# Shaping a nanobody against a YgiT-type zinc finger protein

The target is a YgiT-type zinc finger domain-containing protein from Lentisphaerota, possibly a single domain of it.

Target sequence: MICDNCGKNRAFKRKMTHSYGKGKNLVLIENIPVIDCPDCGEQVLTSDTLKEIENIRKGGDKQLKQRFIPVAQFA

Starting nanobody (VHH): EVQLQESGGGLVQAGGSLRLSCAASGRTDIIGQMGWFRQAPGKEREFVAEINWDIGLKYYADSVKGRFTISRDNAKNTVYLQMNSLKPEDTAVYYCAAEDDYDIDTTYWGQGTQVTVSS

Folding the sequences together gives this model.
């Protein structure tokens, strides 16, 4: 697809995983849809995806899966 | 606390460019996202662009897509808004904002920088 930043036709949709928040507000969100341009490095969310992430973080209508996460800390 | 200081505003002709900067100081380790909002006279403050601090994921309002680019320099605790192809409708006070990752309802704001685009 055409990249809005550099104009080359090499942008593509992919999925990524990222954690949002810290401490009690930490949430891992998988399969986040992004538009990625390998030529200029832009990684952009759509407006619908941003709204969905905000709803998840603020305790929206989605049921969240729970997992154990090992935590390491430096002193 | 996080303190935000904007710079780079000014007067520019339609079709021109400006680059805004926002330097963060204080407890910058708590910042999750940073971004830009703007407010024109007589209008409500509106979202412009946002960048995730850690991985650089970006989001743009439809009105600025293809014209504005948000970026960050984590070593300087600074975000930038490159504004190209400016229109008179872009005239506003531009505010830097930072989201607190430990308290999703807390947002820190700068004092704003004026951008004026003449026709």
């Amino acid at each position: 697809m055409i990249c809005d930043n550099c104009g080359k036709n090499r942008a593509f949709k992919r999925k990524m995983t990222h954690s949002y928040g810290k401490g009690k507000n930490l949430v891992l969100i998988e399969n986040i849809p992004v538009i990625d341009c390998p030529d200029c490095g832009e990684q952009v969310l759509t407006s619908d995806t941003l709204k969905e992430i905000e709803n998840i973080r603020k305790g929206g209508d989605k049921q969240l899966k729970q997992r154990f996460i090992p935590v390491a800390q430096f002193a | 606390e996080v303190q935000l200081q904007e710079s780079g505003g000014g007067l520019v002709q339609a079709g021109g460019s400006l680059r805004l900067s926002c330097a963060a100081s204080g407890r910058t380790d708590i910042i999750g996202q940073m971004g830009w909002f703007r407010q024109a006279p007589g209008k409500e403050r509106e979202f412009v662009a946002e960048i995730n601090w850690d991985i650089g994921l970006k989001y743009y309002a439809d009105s600025v897509k293809g014209r504005f680019t948000i970026s960050r320099d984590n070593a300087k605790n600074t975000v930038y808004l490159q504004m190209n192809s400016l229109k008179p409708e872009d005239t506003a006070v531009y505010y830097c904002a930072a989201e607190d990752d430990y308290d999703i309802d807390t947002t820190y704001w700068g004092q704003g920088t004026q951008v004026t685009v003449s026709s």

The site spans the target's strands (including M16, H18 to Y20, V34 and E42 to L45), a loop (G21 to N25) and a helical face (S47, L50, E54, R57 and K58). Numbering is sequential along each chain and follows no antibody scheme. All mutations are in the binder. Structures and outcomes alike come from comparing computed models, with nothing measured experimentally.

## CDR3 and CDR2 along the target's loop and helix

Trial 1 makes D101T in CDR3. The aspartate rests against target G21 and K22, shares a backbone hydrogen bond with K22, and forms salt bridges to K22 and R57. Predicted binding is reduced. The variant cannot be placed reliably, but losing a negative charge between these basic residues is a likely cause.

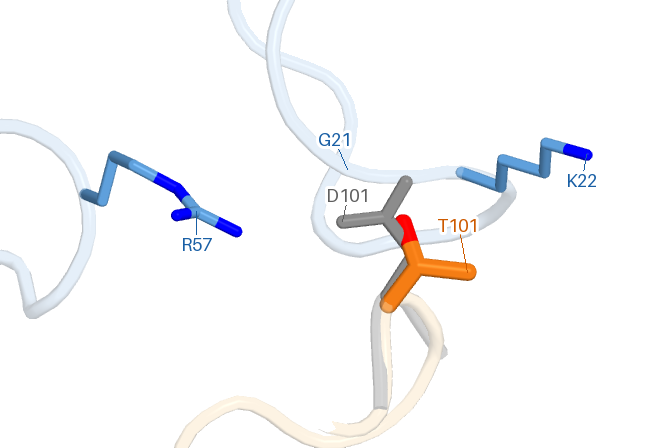
D101T beside target G21, K22 and R57, with the old side chain gray, the new one orange and target residues blue. Only one of the repeated predictions is pictured each time, with dashes for its possible hydrogen bonds; the discussion ignores those that don't recur across predictions.

Trial 2 pairs I30A in CDR1 with I104L in CDR3. I30 only grazes target K22, while I104 lies against target R57 and K58. Computed binding goes up, and both mutations enter the running best. A30 remains peripheral, whereas L104 adds contact with target N25 and a backbone hydrogen bond to target K58. Binder I31 and D101 gain backbone hydrogen bonds to target K22 and N25, respectively. Leucine may fit better, though neither mutation is tested alone.

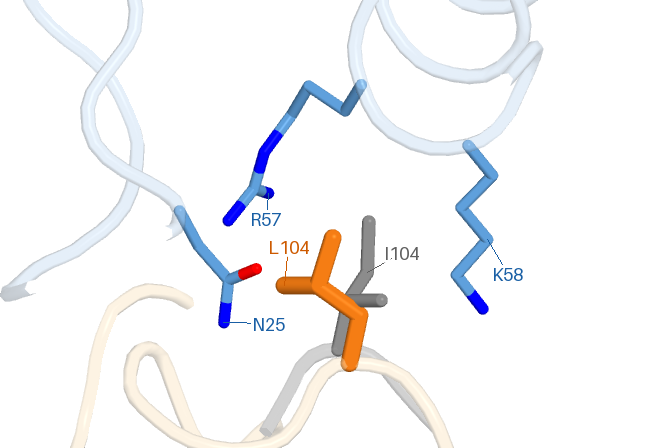
I104L with target N25, R57 and K58.

Trial 3 introduces Y59N in CDR2, where the tyrosine covers target T46, S47 and L50. Predicted binding is essentially unchanged, and Y59 stays. The asparagine still reaches target L50 and hydrogen-bonds to the backbone of target L45, perhaps offsetting the lost ring.

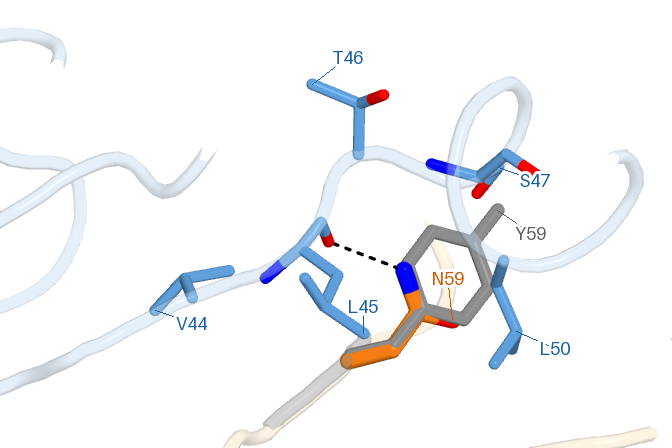
Y59N with target V44, L45, T46, S47 and L50.

In trial 4, L104A replaces the leucine lying against target N25, R57 and K58. Computed binding goes down. Alanine hardly reaches these residues, and the backbone bonds recently gained by binder I31 and D101 disappear. Bulk here probably helps seat the neighbouring loops.

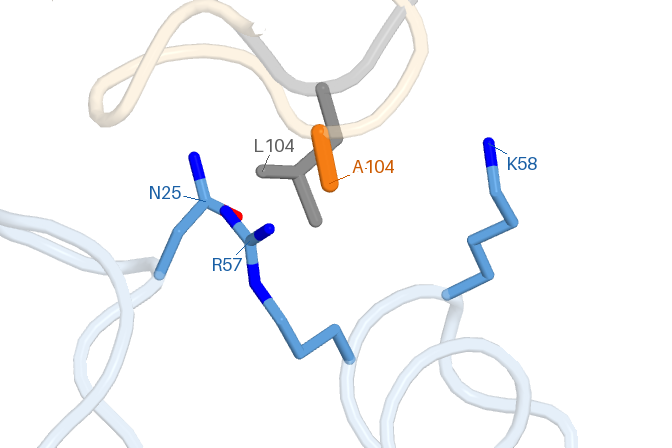
L104A with target N25, R57 and K58.

Trial 5, Y59R, returns to the tyrosine over target T46, S47 and L50. Predicted binding is reduced. Arginine touches target S47 and L50 and hydrogen-bonds to S47, but binder D101 loses its bond to target N25, and L104 loses contact with target K58. The long, charged side chain may shift the fit at CDR3's expense.

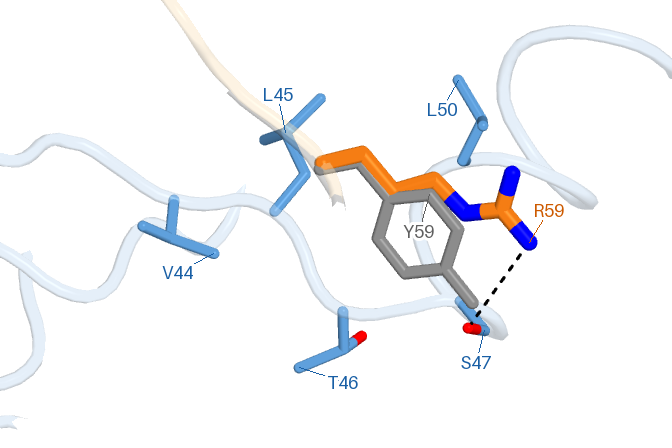
Y59R with target V44, L45, T46, S47 and L50.

## The strand surface and the adjoining loop

Trial 6 makes L57E in CDR2, where leucine nestles among target M16, V34, Q43 and L45. Computed binding goes down. No dependable arrangement emerges, although burying a charge in this mostly hydrophobic patch would plausibly be costly.

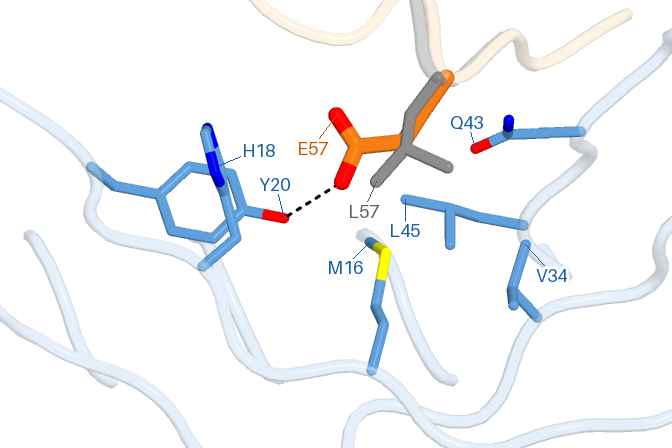
L57E with target M16, H18, Y20, V34, Q43 and L45.

Trial 7 tests Y102Q in CDR3. The tyrosine leans on target K22 and G23 and makes a backbone hydrogen bond to target N25. Predicted binding is sharply reduced. The new contacts are too uncertain to read; the ring may provide a broad surface against the loop that flexible glutamine cannot.

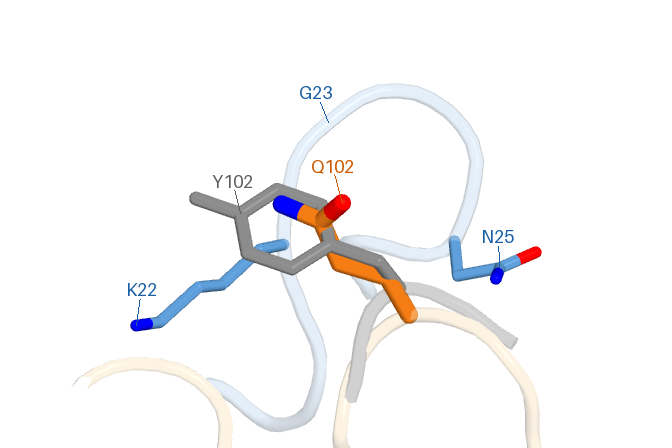
Y102Q with target K22, G23 and N25.

In trial 8, I55W changes a CDR2 residue that touches target M16 and H18. Predicted binding is improved, so W55 joins the running best. Tryptophan keeps the H18 contact, gives up M16 and hydrogen-bonds to the backbone of target S19, while binder L57 trades target Q43 for H18. The gain may come from the ring's NH, a donor that isoleucine lacks.

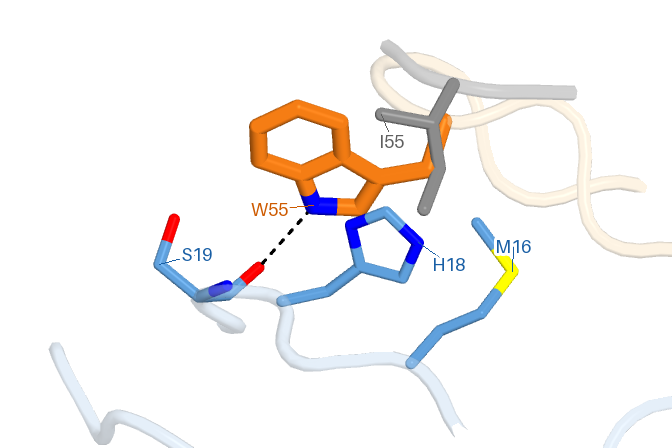
I55W with target M16, H18 and S19.

Trial 9 applies L57H to the leucine now touching target H18, V34 and L45. Computed binding goes down steeply. Histidine meets target M16, H18, Y20, Q43 and L45 and hydrogen-bonds to Y20, but leaves V34. The contacts alone do not explain so large a loss; a polar ring may suit this patch poorly.

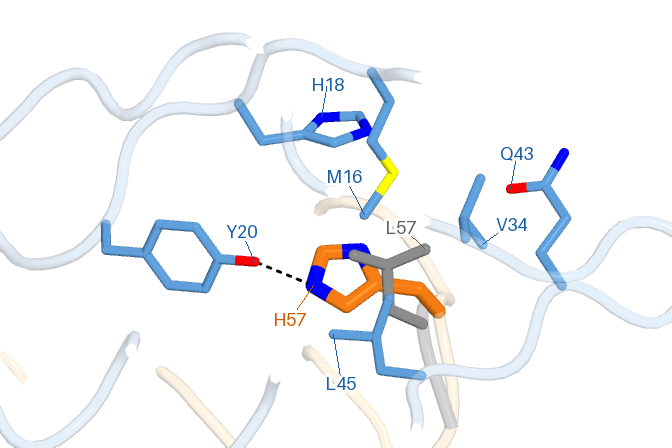
L57H with target M16, H18, Y20, V34, Q43 and L45.

## CDR3 and the target's basic patch

Trial 10 makes L104P, at the leucine resting on target N25, R57 and K58. Predicted binding is reduced. Proline retains only N25, and binder D101 loses its backbone bond to that residue. The compact ring probably cannot reach the helix and may also constrain CDR3.

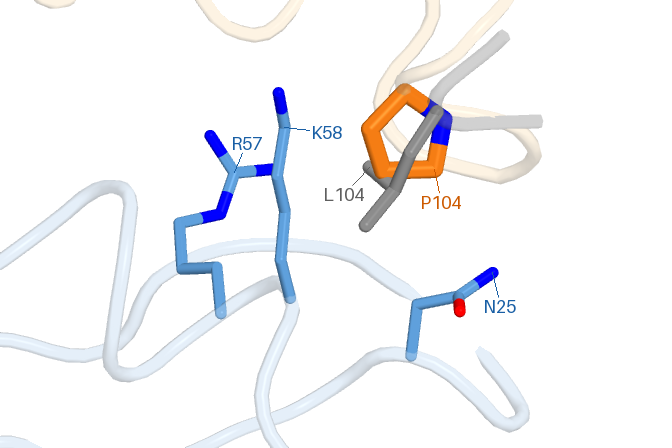
L104P with target N25, R57 and K58.

Trial 11 combines E99D and D101W. E99 sits near the like charge of target E54. D101 touches target G21, forms salt bridges with K22 and R57, and makes backbone bonds to K22 and N25. Computed binding goes down markedly. D99 pairs with target R57, and W101 spreads over target Y20, G21, K22 and R57, but binder I31 loses its K22 bond and L104 its R57 contact. The missing charge at 101 is a plausible cause, though the mutations' effects cannot be separated.

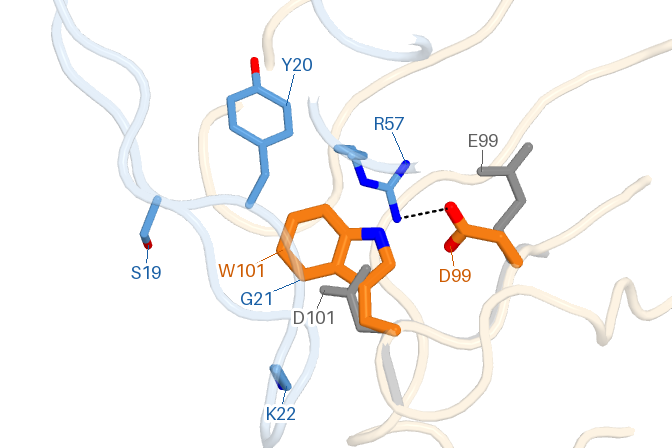
D101W and E99D with target S19, Y20, G21, K22 and R57.

Trial 12, L104S, revisits the leucine against target N25, R57 and K58. Predicted binding is greatly reduced. Serine only brushes them, and the bond from binder D101 to target N25 is lost again. As with alanine and proline, the side chain seems too short.

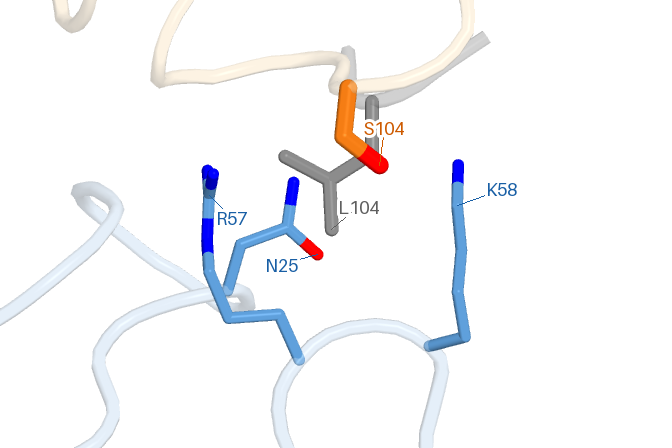
L104S with target N25, R57 and K58.

Trial 13 brings E99Q together with D101P, changing the glutamate near target E54 and the aspartate engaging target G21, K22, N25 and R57. Computed binding goes down by a wide margin. Q99 hydrogen-bonds to target R57. P101 keeps the G21 and K22 contacts, including the backbone bond, but lacks the salt bridges and the N25 bond; binder I31 also lets go of K22. Removing both acids probably weakens attraction to this basic patch, with each one's share unknown.

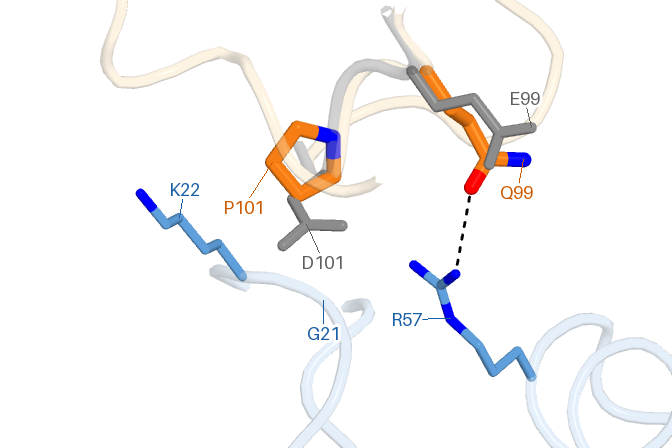
D101P and E99Q with target G21, K22 and R57.

## CDR2 on the strands and CDR1 at the loop

Trial 14 tries L57F at the leucine contacting target H18, V34 and L45. Predicted binding is strongly reduced. Phenylalanine keeps those partners and adds target M16 and Q43, so lost contacts are no explanation. Taken with glutamate and histidine, it suggests that leucine's shape matters as well as its hydrophobicity.

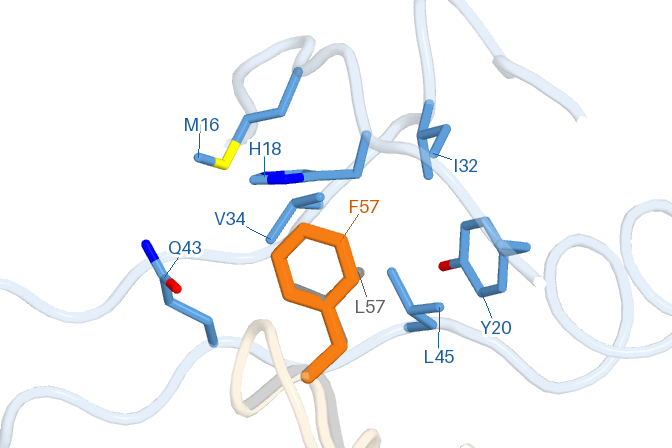
L57F with target M16, H18, Y20, I32, V34, Q43 and L45.

Trial 15 makes K58L. Binder K58 forms a salt bridge with target E42, and its backbone pairs with that of target Q43 and L45. Computed binding goes down. Leucine preserves the backbone pairing and touches target E42 and V44, which points to the lost salt bridge as the likely cost.

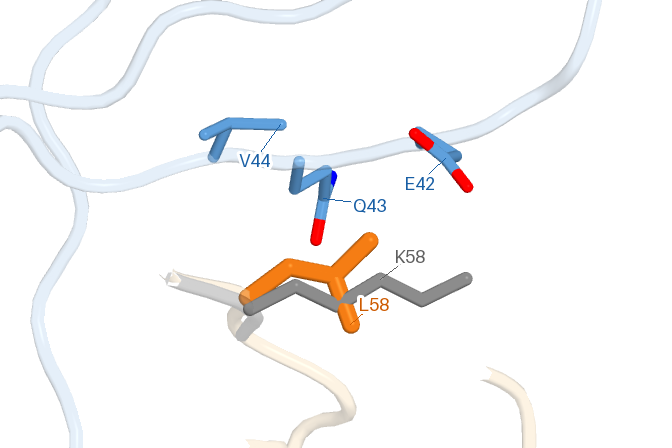
K58L with target E42, Q43 and V44.

In trial 16, W55N replaces the tryptophan that touches target H18 and bonds to the S19 backbone. Computed binding goes up, and the running best takes N55. Asparagine keeps H18 and hydrogen-bonds to target Y20. Binder D54 gains a salt bridge to target K22, and L57 regains target Q43. A smaller hydrogen-bonding residue may let CDR2 settle more closely.

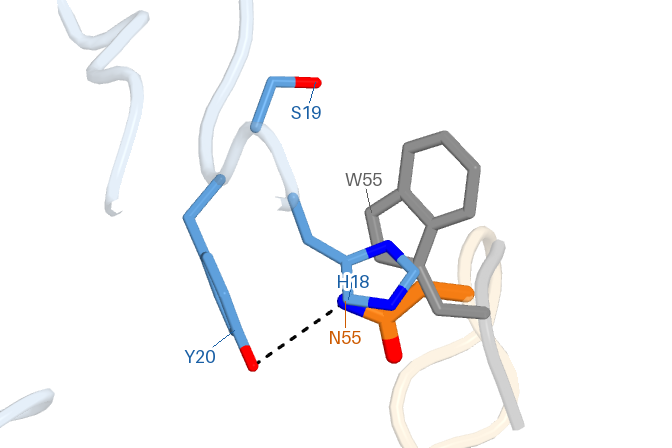
W55N with target H18, S19 and Y20.

Trial 17 tests I31V in CDR1, where isoleucine makes a backbone hydrogen bond to target K22. Predicted binding is about the same, so I31 is retained. Valine makes the same bond, as one might expect of a main-chain contact.

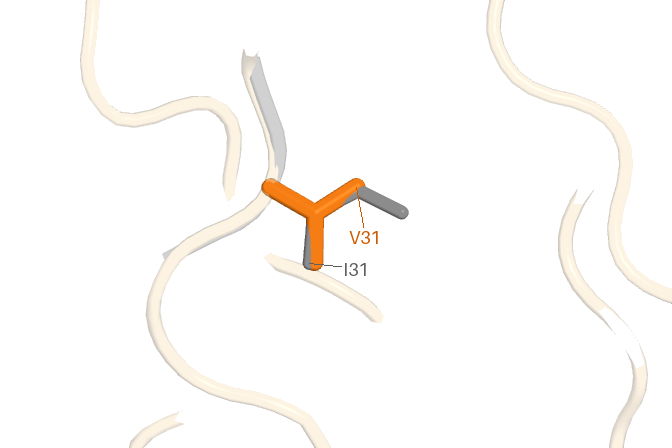
I31V, with no target residue near enough to draw.

Trial 18 introduces K58E at the binder lysine that pairs with target E42 and the backbone of target Q43 and L45. Predicted binding is heavily reduced. The variant has no trustworthy placement, but repulsion from E42 would explain why reversing the charge costs more than removing it.

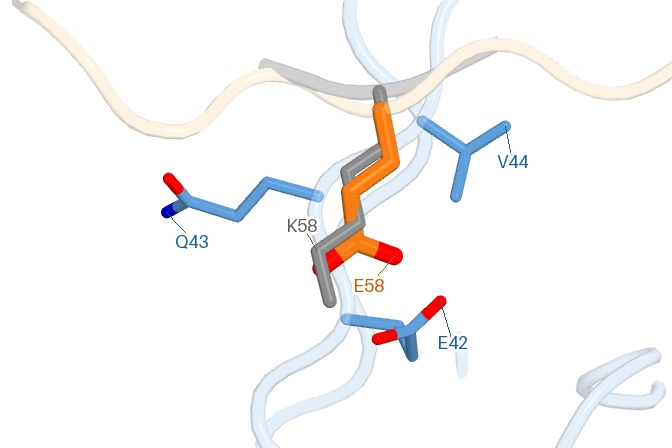
K58E laid onto the earlier design's pose, with target E42, Q43 and V44.

## The whole interface

The overall best design carries I30A, I55N and I104L, and its predicted binding is greatly improved over the start. Its interface is modelled with confidence, though real binding remains untested.

Final sequence: EVQLQESGGGLVQAGGSLRLSCAASGRTDAIGQMGWFRQAPGKEREFVAEINWDNGLKYYADSVKGRFTISRDNAKNTVYLQMNSLKPEDTAVYYCAAEDDYDLDTTYWGQGTQVTVSS

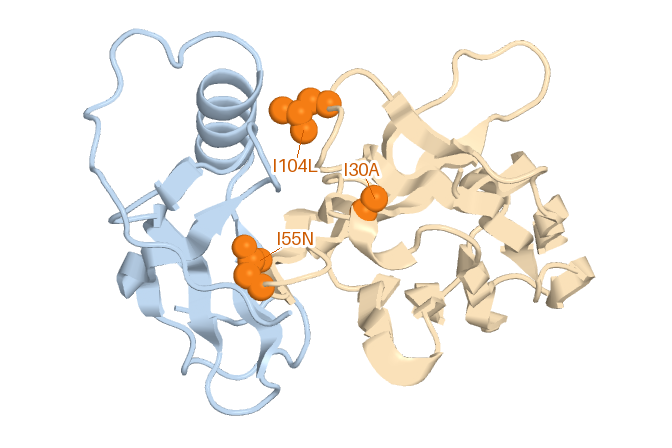
The final complex, with the target pale blue, the binder pale orange and side chains that differ from the start as orange spheres.

Along the target's strands, the predictions favor a CDR2 with a small hydrogen-bonding asparagine at 55, leucine at 57 in the hydrophobic patch, and a positive lysine at 58 opposite target E42. Against the loop and helix, they favor a CDR3 with aspartate at 101 between target K22 and R57, tyrosine at 102, and leucine at 104 reaching target N25, R57 and K58. Binder position 31 tolerates valine, and 59 tolerates asparagine.

The predictions argue against an acid or a ring at binder position 57, loss or reversal of the charge at 58, arginine at 59, a neutral residue at 101, glutamine at 102, and short side chains at 104. Matching shape and charge appears to matter more here than simply touching more of the target.